The target is a bacterial HicA family toxin from a type II toxin-antitoxin system.

Target sequence: MAKKKKREFYRKNFADLSIKIPWKYFKDILIKNFGFEMESKRGSVRVFVREDQRFTVHKPHGKGDSFVSKWARKRAIEVLDALGLLDKEN

Starting nanobody, numbered sequentially along the chain: EVQLVESGGGLVQPGGSLRLSCTTSTSIDSFFSTGWYRQAPGKQRELVASISVDGITDYADSMKGRFTISRDNARNTVFLEMNNLTTEDTAVYYCNALGPESGRIFREYWGQGTQVTVSS

Here is the predicted structure of the unmutated complex.
């Protein structure tokens, strides 16, 4: 069983809620860099799925330039931690 | 201010090769990704290749196998090696970086571009 590589850079930048992340980059990072699939539901509801983990966020209104909520950021961090993708001591 | 400076563009014959370089004014380790876009006359700017802080690469389908992105973190430089060039590769190539390097907002940073012309 291979452990997931620790990615302190992502934890630092996602966990620092004072850093604002536009939706378009948040979505692409989760899909392309962390291997999630995204399912579009009714309205702004988006579900990210990987392995045995899934979480739901609301896409912010407007174009993809709108910032992801701090709530969605916290949820993503929790799921990435559960998948072992953010663990690093340093 | 973050600055990205491209070099290595020029005139090359079909079938030829070029290596583009992009030097950043700050550490490239502080970006989520760095990479290359291109824009031909009358066309939209399109992704060519990008490389993440993890070393994960993303290539446009038409460039896969012909172009290689790499980086030298010690010299704050990202490279694009382009092989087997055709006239359809003629464009201005832009260095791009994504991250919260300054201003504490994830945003894209762009170079001024370097012209690549493939002509016999």
């Amino acid at each position: 069983m291979a452990k997931k590589k620790k990615r302190e850079f992502y934890r630092k930048n996602f966990a620092d809620l004072s850093i604002k992340i536009p939706w378009k980059y948040f979505k692409d990072i989760l899909i392309k860099n962390f291997g999630f699939e995204m399912e579009s539901k009714r309205g702004s509801v988006r579900v990210f799925v990987r392995e045995d983990q899934r979480f739901t966020v609301h896409k912010p209104h407007g174009k993809g330039d709108s910032f992801v909520s701090k709530w969605a950021r916290k949820r993503a961090i929790e799921v990435l931690d559960a998948l072992g993708l953010l663990d690093k001591e340093n | 201010e973050v600055q990205l400076v491209e070099s290595g563009g020029g005139l090359v014959q079909p079938g030829g090769s070029l290596r583009l370089s992009c030097t950043t004014s700050t550490s490239i380790d502080s970006f989520f990704s760095t990479g290359w876009y291109r824009q031909a006359p009358g066309k939209q700017r399109e992704l060519v290749a990008s490389i993440s802080v993890d070393g994960i690469t993303d290539y446009a389908d038409s460039m896969k196998g012909r172009f290689t992105i790499s980086r030298d973190n010690a010299r704050n430089t990202v490279f694009l090696e382009m092989n087997n060039l055709t006239t359809e590769d003629t464009a201005v190539y832009y260095c791009n970086a994504l991250g919260p390097e300054s201003g504490r907002i994830f945003r894209e940073y762009w170079g001024q571009g370097t012209q690549v012309t493939v002509s016999s």

All structures here are computed, and each reported effect reflects how a predicted interface is rated, not a measurement.

The V53->M + F106->N variant's predicted grip on the target is far looser than before. In the starting design, our first template, V53 in CDR2 packs against the target's F9 and Y10. F106 in CDR3 rests on the target's N13, I19 and I21, while its backbone hydrogen-bonds to K20. The variant has no reliable pose. Small, polar asparagine may suit that largely hydrophobic patch poorly, but either mutation could be responsible.

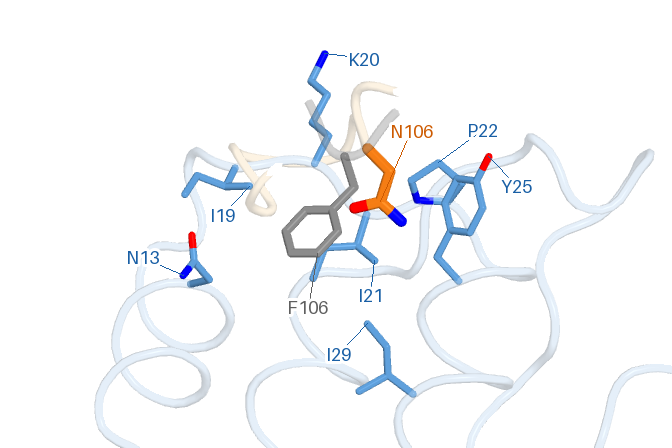
F106->N overlaid on the earlier pose near target I19, K20 and I21, with the old side chain gray, the new one orange and target residues blue. These views use one predicted model apiece and draw its polar contacts as dashes; the text follows the consensus of the predictions, so the two can differ.

Introduced into this binder, S30->R is a predicted setback for binding. S30 in CDR1 only grazes the target's F9, yet with arginine there the complex cannot be modelled confidently. So faint a contact does not explain the loss.

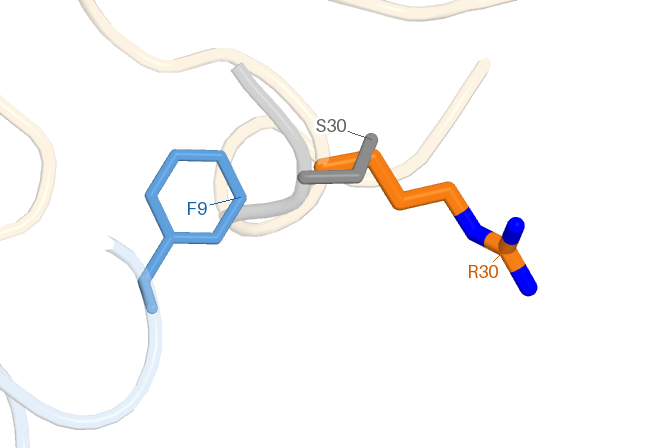
S30->R beside target F9.

For this binder, V53->I is predicted to help binding. Isoleucine keeps valine's packing on the target's F9 and Y10 and also reaches K6, so its extra carbon probably covers more of this helix. Elsewhere, the binder's D54 gains a hydrogen bond to target N33, and its R104 loses a salt bridge to target D16. This design becomes the template.

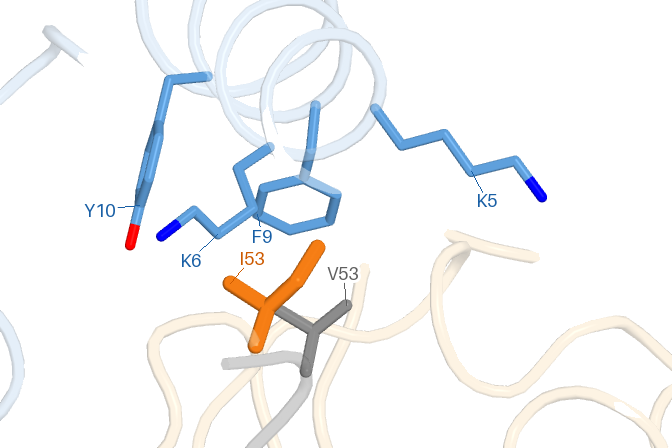
V53->I with target K5, K6, F9 and Y10.

The F106->P + R107->Q variant shows much poorer predicted binding. In the template, F106 packs on the target's F9, N13, I19 and I21, whereas its CDR3 neighbor R107 merely brushes target Y25. No convincing pose emerges, and this design alone cannot separate the two effects.

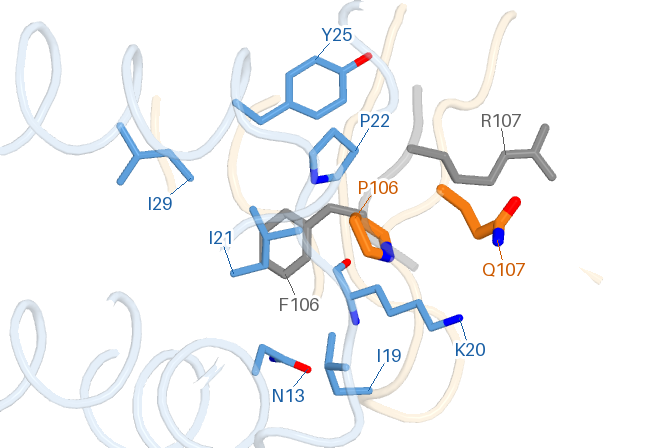
F106->P + R107->Q overlaid on the earlier pose near target I19, K20, I21 and Y25.

Following F106->P alone, the modelled complex shows severely impaired binding. The pose is again uncertain, so this mutation is enough to account for the previous result. Proline lacks both the aromatic ring and the backbone NH that can donate a hydrogen bond. This template may depend on that packing or on the backbone link to target K20.

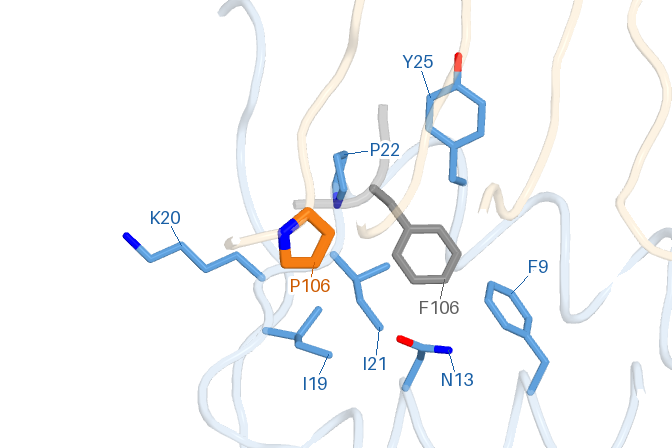
F106->P near target F9, N13, I19, K20 and I21.

With R107->Q alone, the predicted grip is looser than before. Glutamine skims the target's Y25 just as arginine does, but the binder's D29 loses its packing on target K5, and its P100 comes away from target F9. The effect may therefore be indirect, through how the loops sit.

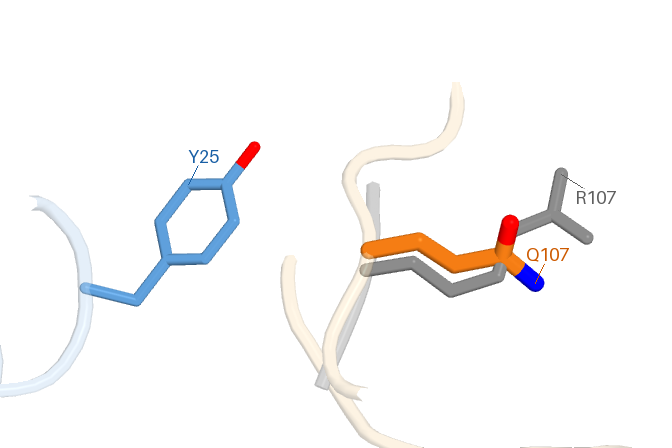
R107->Q beside target Y25.

S33->N is a predicted setback for binding. The binder's S33, in CDR1, has no stable contact, and asparagine only just reaches the target's own N33. Meanwhile, that target residue loses its packing with the binder's F32 and its hydrogen bonds with S52 and D54. In this template, the larger side chain seems to disturb its neighbors without offering much in return.

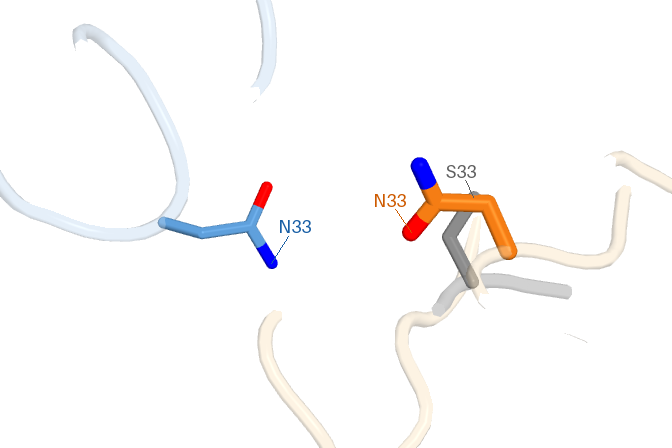
The binder's S33->N beside target N33.

S30->E + R104->L is predicted to hinder binding greatly. Glutamate, like serine, makes only glancing contact with target F9. In CDR3, leucine keeps the backbone hydrogen bond to target K20 but gives up arginine's hydrogen bond to S18 and packing on I19. The binder's F32 gains packing on target N13 and F14 and trades its packing on target N33 for a backbone hydrogen bond, while S52 and D54 lose their bonds to that residue. Neither mutation can be blamed separately.

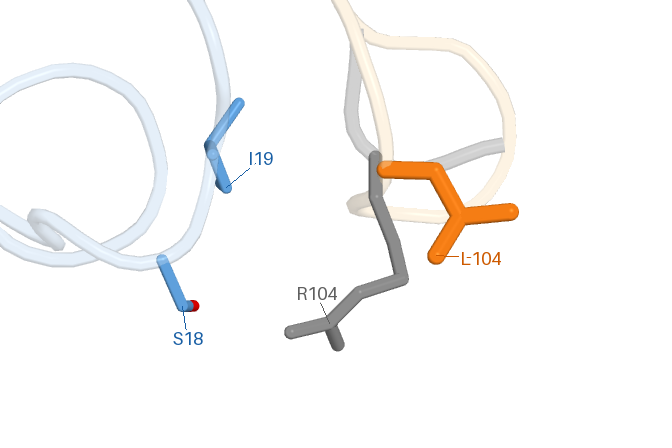
R104->L near target S18 and I19.

The S30->P + P100->S variant shows much poorer predicted binding. P100 in CDR3 lies against the target's F9, N13 and I19, and the variant has no dependable pose. Serine could weaken that packing and loosen CDR3, while proline at 30 could distort CDR1.

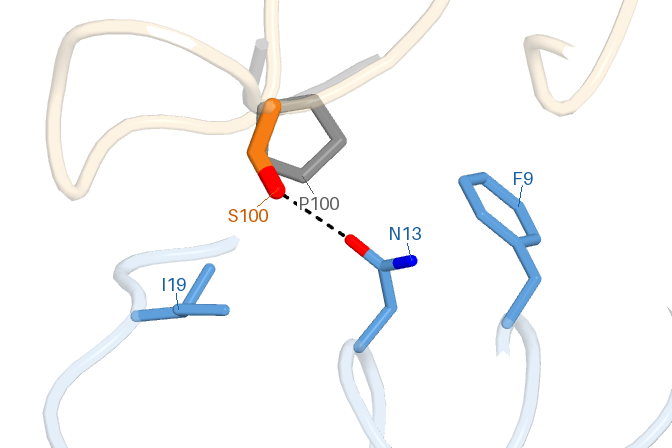
P100->S near target F9, N13 and I19.

Following S33->N + F106->M, the modelled complex shows improved binding. The binder's N33 now hydrogen-bonds to target N33. Methionine keeps the backbone bond to target K20 and the packing on I21, but exchanges F9, N13 and I19 for Y25 and I29. The binder's F32 gains target N13 and F14 and a backbone hydrogen bond to target N33, although S52 and D54 lose their bonds there and D29 leaves target K5. Since S33->N alone is unfavorable, flexible methionine may permit a fit in which asparagine becomes useful, but F106->M is not tested alone. Both mutations enter the template.

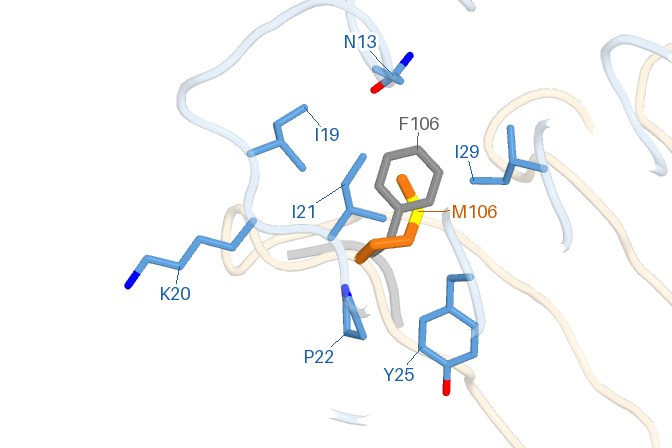
F106->M near target I21, Y25 and I29.

The S30->P variant's predicted grip is far looser than before. Proline grazes the target's N13 as well as F9, and the binder's R104 even gains contacts with target D16, S18 and I19. These contacts do not explain the drop. Since arginine at 30 is also unfavorable, serine may help maintain the shape of CDR1.

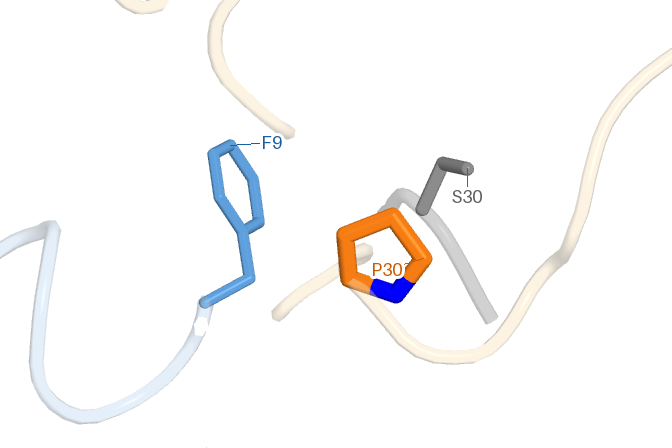
S30->P beside target F9.

Introduced together, D58->H + M106->P are a predicted improvement for binding. In CDR2, histidine packs against target K32 in place of aspartate's salt bridge. The binder's framework also engages that lysine, Y37 by a hydrogen bond and L47 by packing, and the binder's N33 gains a hydrogen bond to target D28. Proline stays on target I21 and Y25 but loses I29. The backbone bonds from positions 104 and 106 to target K20 disappear, as does the hydrogen bond from the binder's E108 to target Y25.

Proline at 106 is very costly in an earlier template, so context matters: perhaps the contacts around K32 now make the K20 bonds dispensable. Neither mutation earns the credit alone, and both are carried forward.

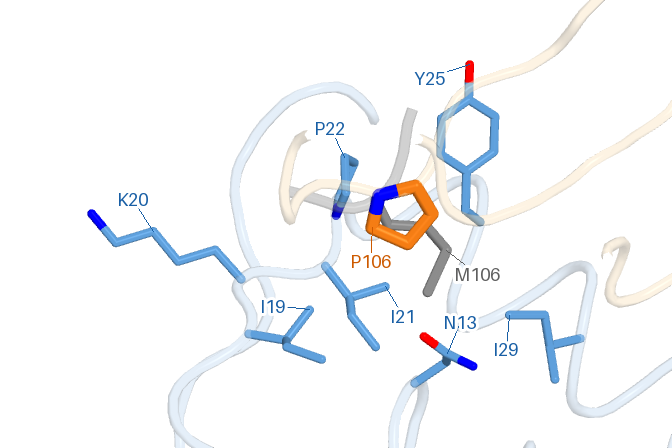
M106->P near target K20, I21, Y25 and I29.

For this binder, S30->N + L98->D is predicted to hinder binding severely. L98 in CDR3 packs on the target's Y25, D28 and I29, while S30 still only brushes F9. No reliable pose remains. Aspartate would put a negative charge beside D28 and remove hydrophobic packing, a plausible cause, though position 30 is sensitive too.

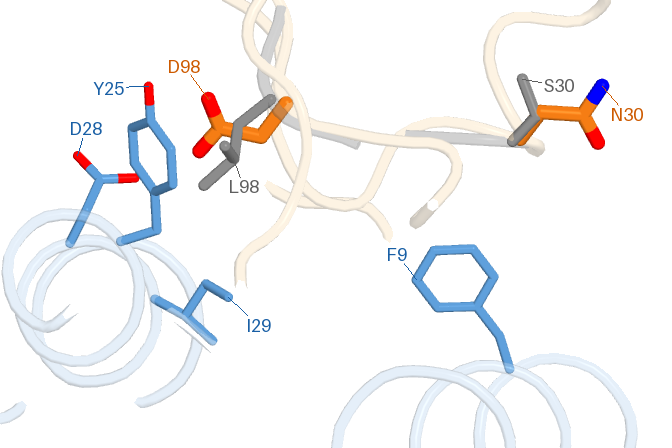
S30->N + L98->D overlaid on the earlier pose near target F9, Y25, D28 and I29.

The S30->G + L98->D variant shows much poorer predicted binding. The same contacts are at stake, and again the pose is unresolved. The shared aspartate is a natural suspect, but both designs also replace S30, so its role is not isolated.

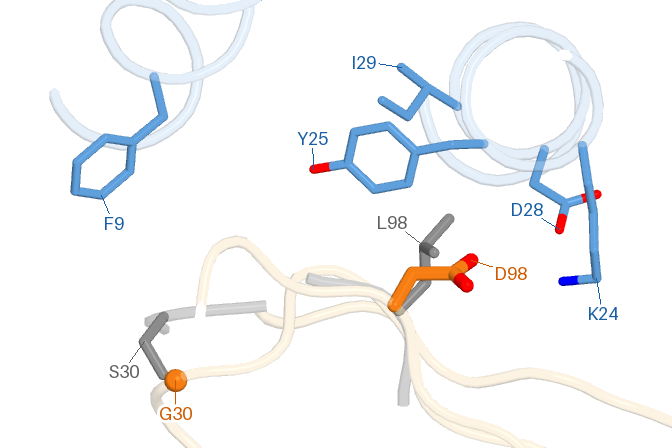
S30->G + L98->D near target F9, Y25, D28 and I29.

Following S50->R + P100->I, the modelled complex shows greatly impaired binding. S50 in CDR2 sits against target K32, and P100 against target F9 and N13. The variant cannot be placed with confidence. Arginine could crowd and repel the lysine, or isoleucine could alter the turn of CDR3.

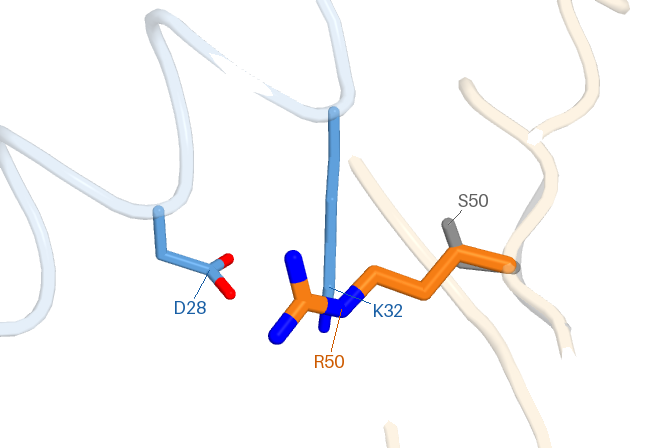
S50->R overlaid on the earlier pose near target D28 and K32.

The P106->G variant's predicted grip is looser than before. Glycine loses proline's packing on target I21 and scarcely reaches Y25. The binder's I105 shifts from target P22 and F67 to F14 and I21, gaining a backbone bond to K20, while F32 loses target F14. Without a side chain at 106, the loop apparently settles into a less favorable arrangement.

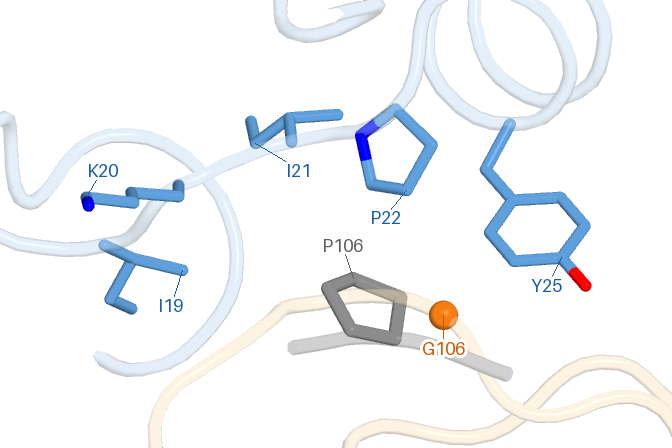
P106->G near target I21 and Y25.

N33->S + I56->T is a major predicted setback for binding. The binder's N33 hydrogen-bonds to target D28 and N33 and packs on K32, whereas I56 in CDR2 only skims target K32 and N33. The variant yields no trustworthy pose. Serine is probably too short to maintain asparagine's network, although threonine may contribute to the loss.

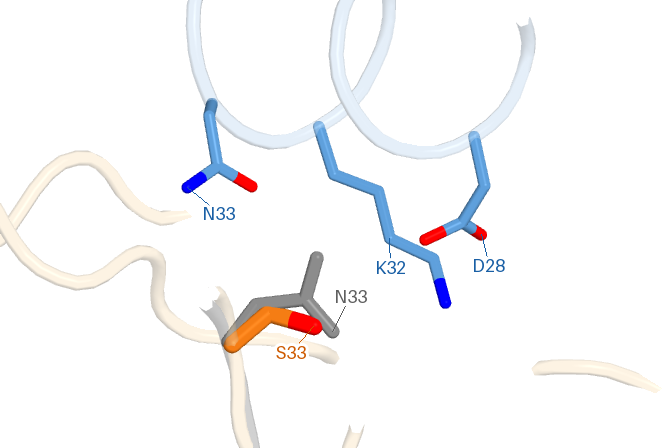
N33->S overlaid on the earlier pose near target D28, K32 and N33.

D29->N is predicted to be roughly binding-neutral. Both side chains at this CDR1 position barely reach target F9, suggesting that the charge matters little here. The template stays unchanged.

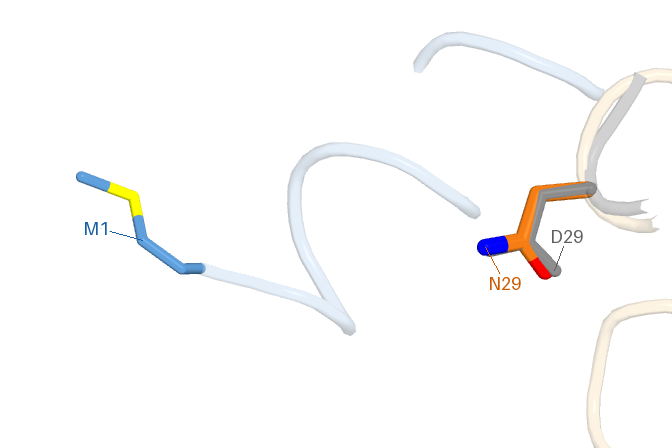
D29->N with target M1.

The best design overall carries S33->N + V53->I + D58->H + F106->P, the last reached by way of methionine. Its modelled interface is confident, and its predicted binding is far better than that of the starting nanobody.

Final sequence: EVQLVESGGGLVQPGGSLRLSCTTSTSIDSFFNTGWYRQAPGKQRELVASISIDGITHYADSMKGRFTISRDNARNTVFLEMNNLTTEDTAVYYCNALGPESGRIPREYWGQGTQVTVSS

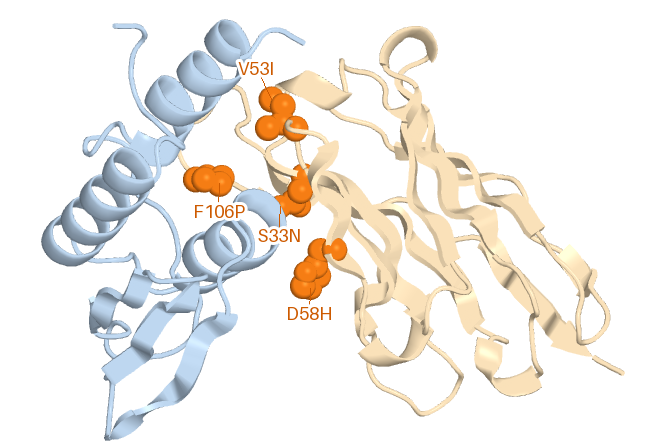
The final complex, with the target pale blue, the binder pale orange and side chains that differ from the start as orange spheres.

The predictions favor a binder that covers the target's helical F9, Y10 and F14 with hydrophobic side chains: aromatic F32, isoleucine rather than valine at 53, and P100, with D54 hydrogen-bonding to Y10. The target's I21, Y25 and I29 likewise suit nonpolar partners, supplied by L98 and residue 106, while the binder's I105 covers target P22 and F67. Around target D28, K32 and N33, the favored arrangement combines hydrogen bonds from the binder's N33 and Y37 with packing from L47, S50, S52 and H58.

The predictions argue against replacing the binder's S30, putting glutamine at 107 or leaving 106 without a side chain. Less certainly, since the evidence comes from paired mutations, they disfavor a negative charge at 98, a bulky positive residue at 50 and the loss of P100. Asparagine at 33 and proline at 106 are favored only in combination with other mutations, so each should be judged in the template that will carry it.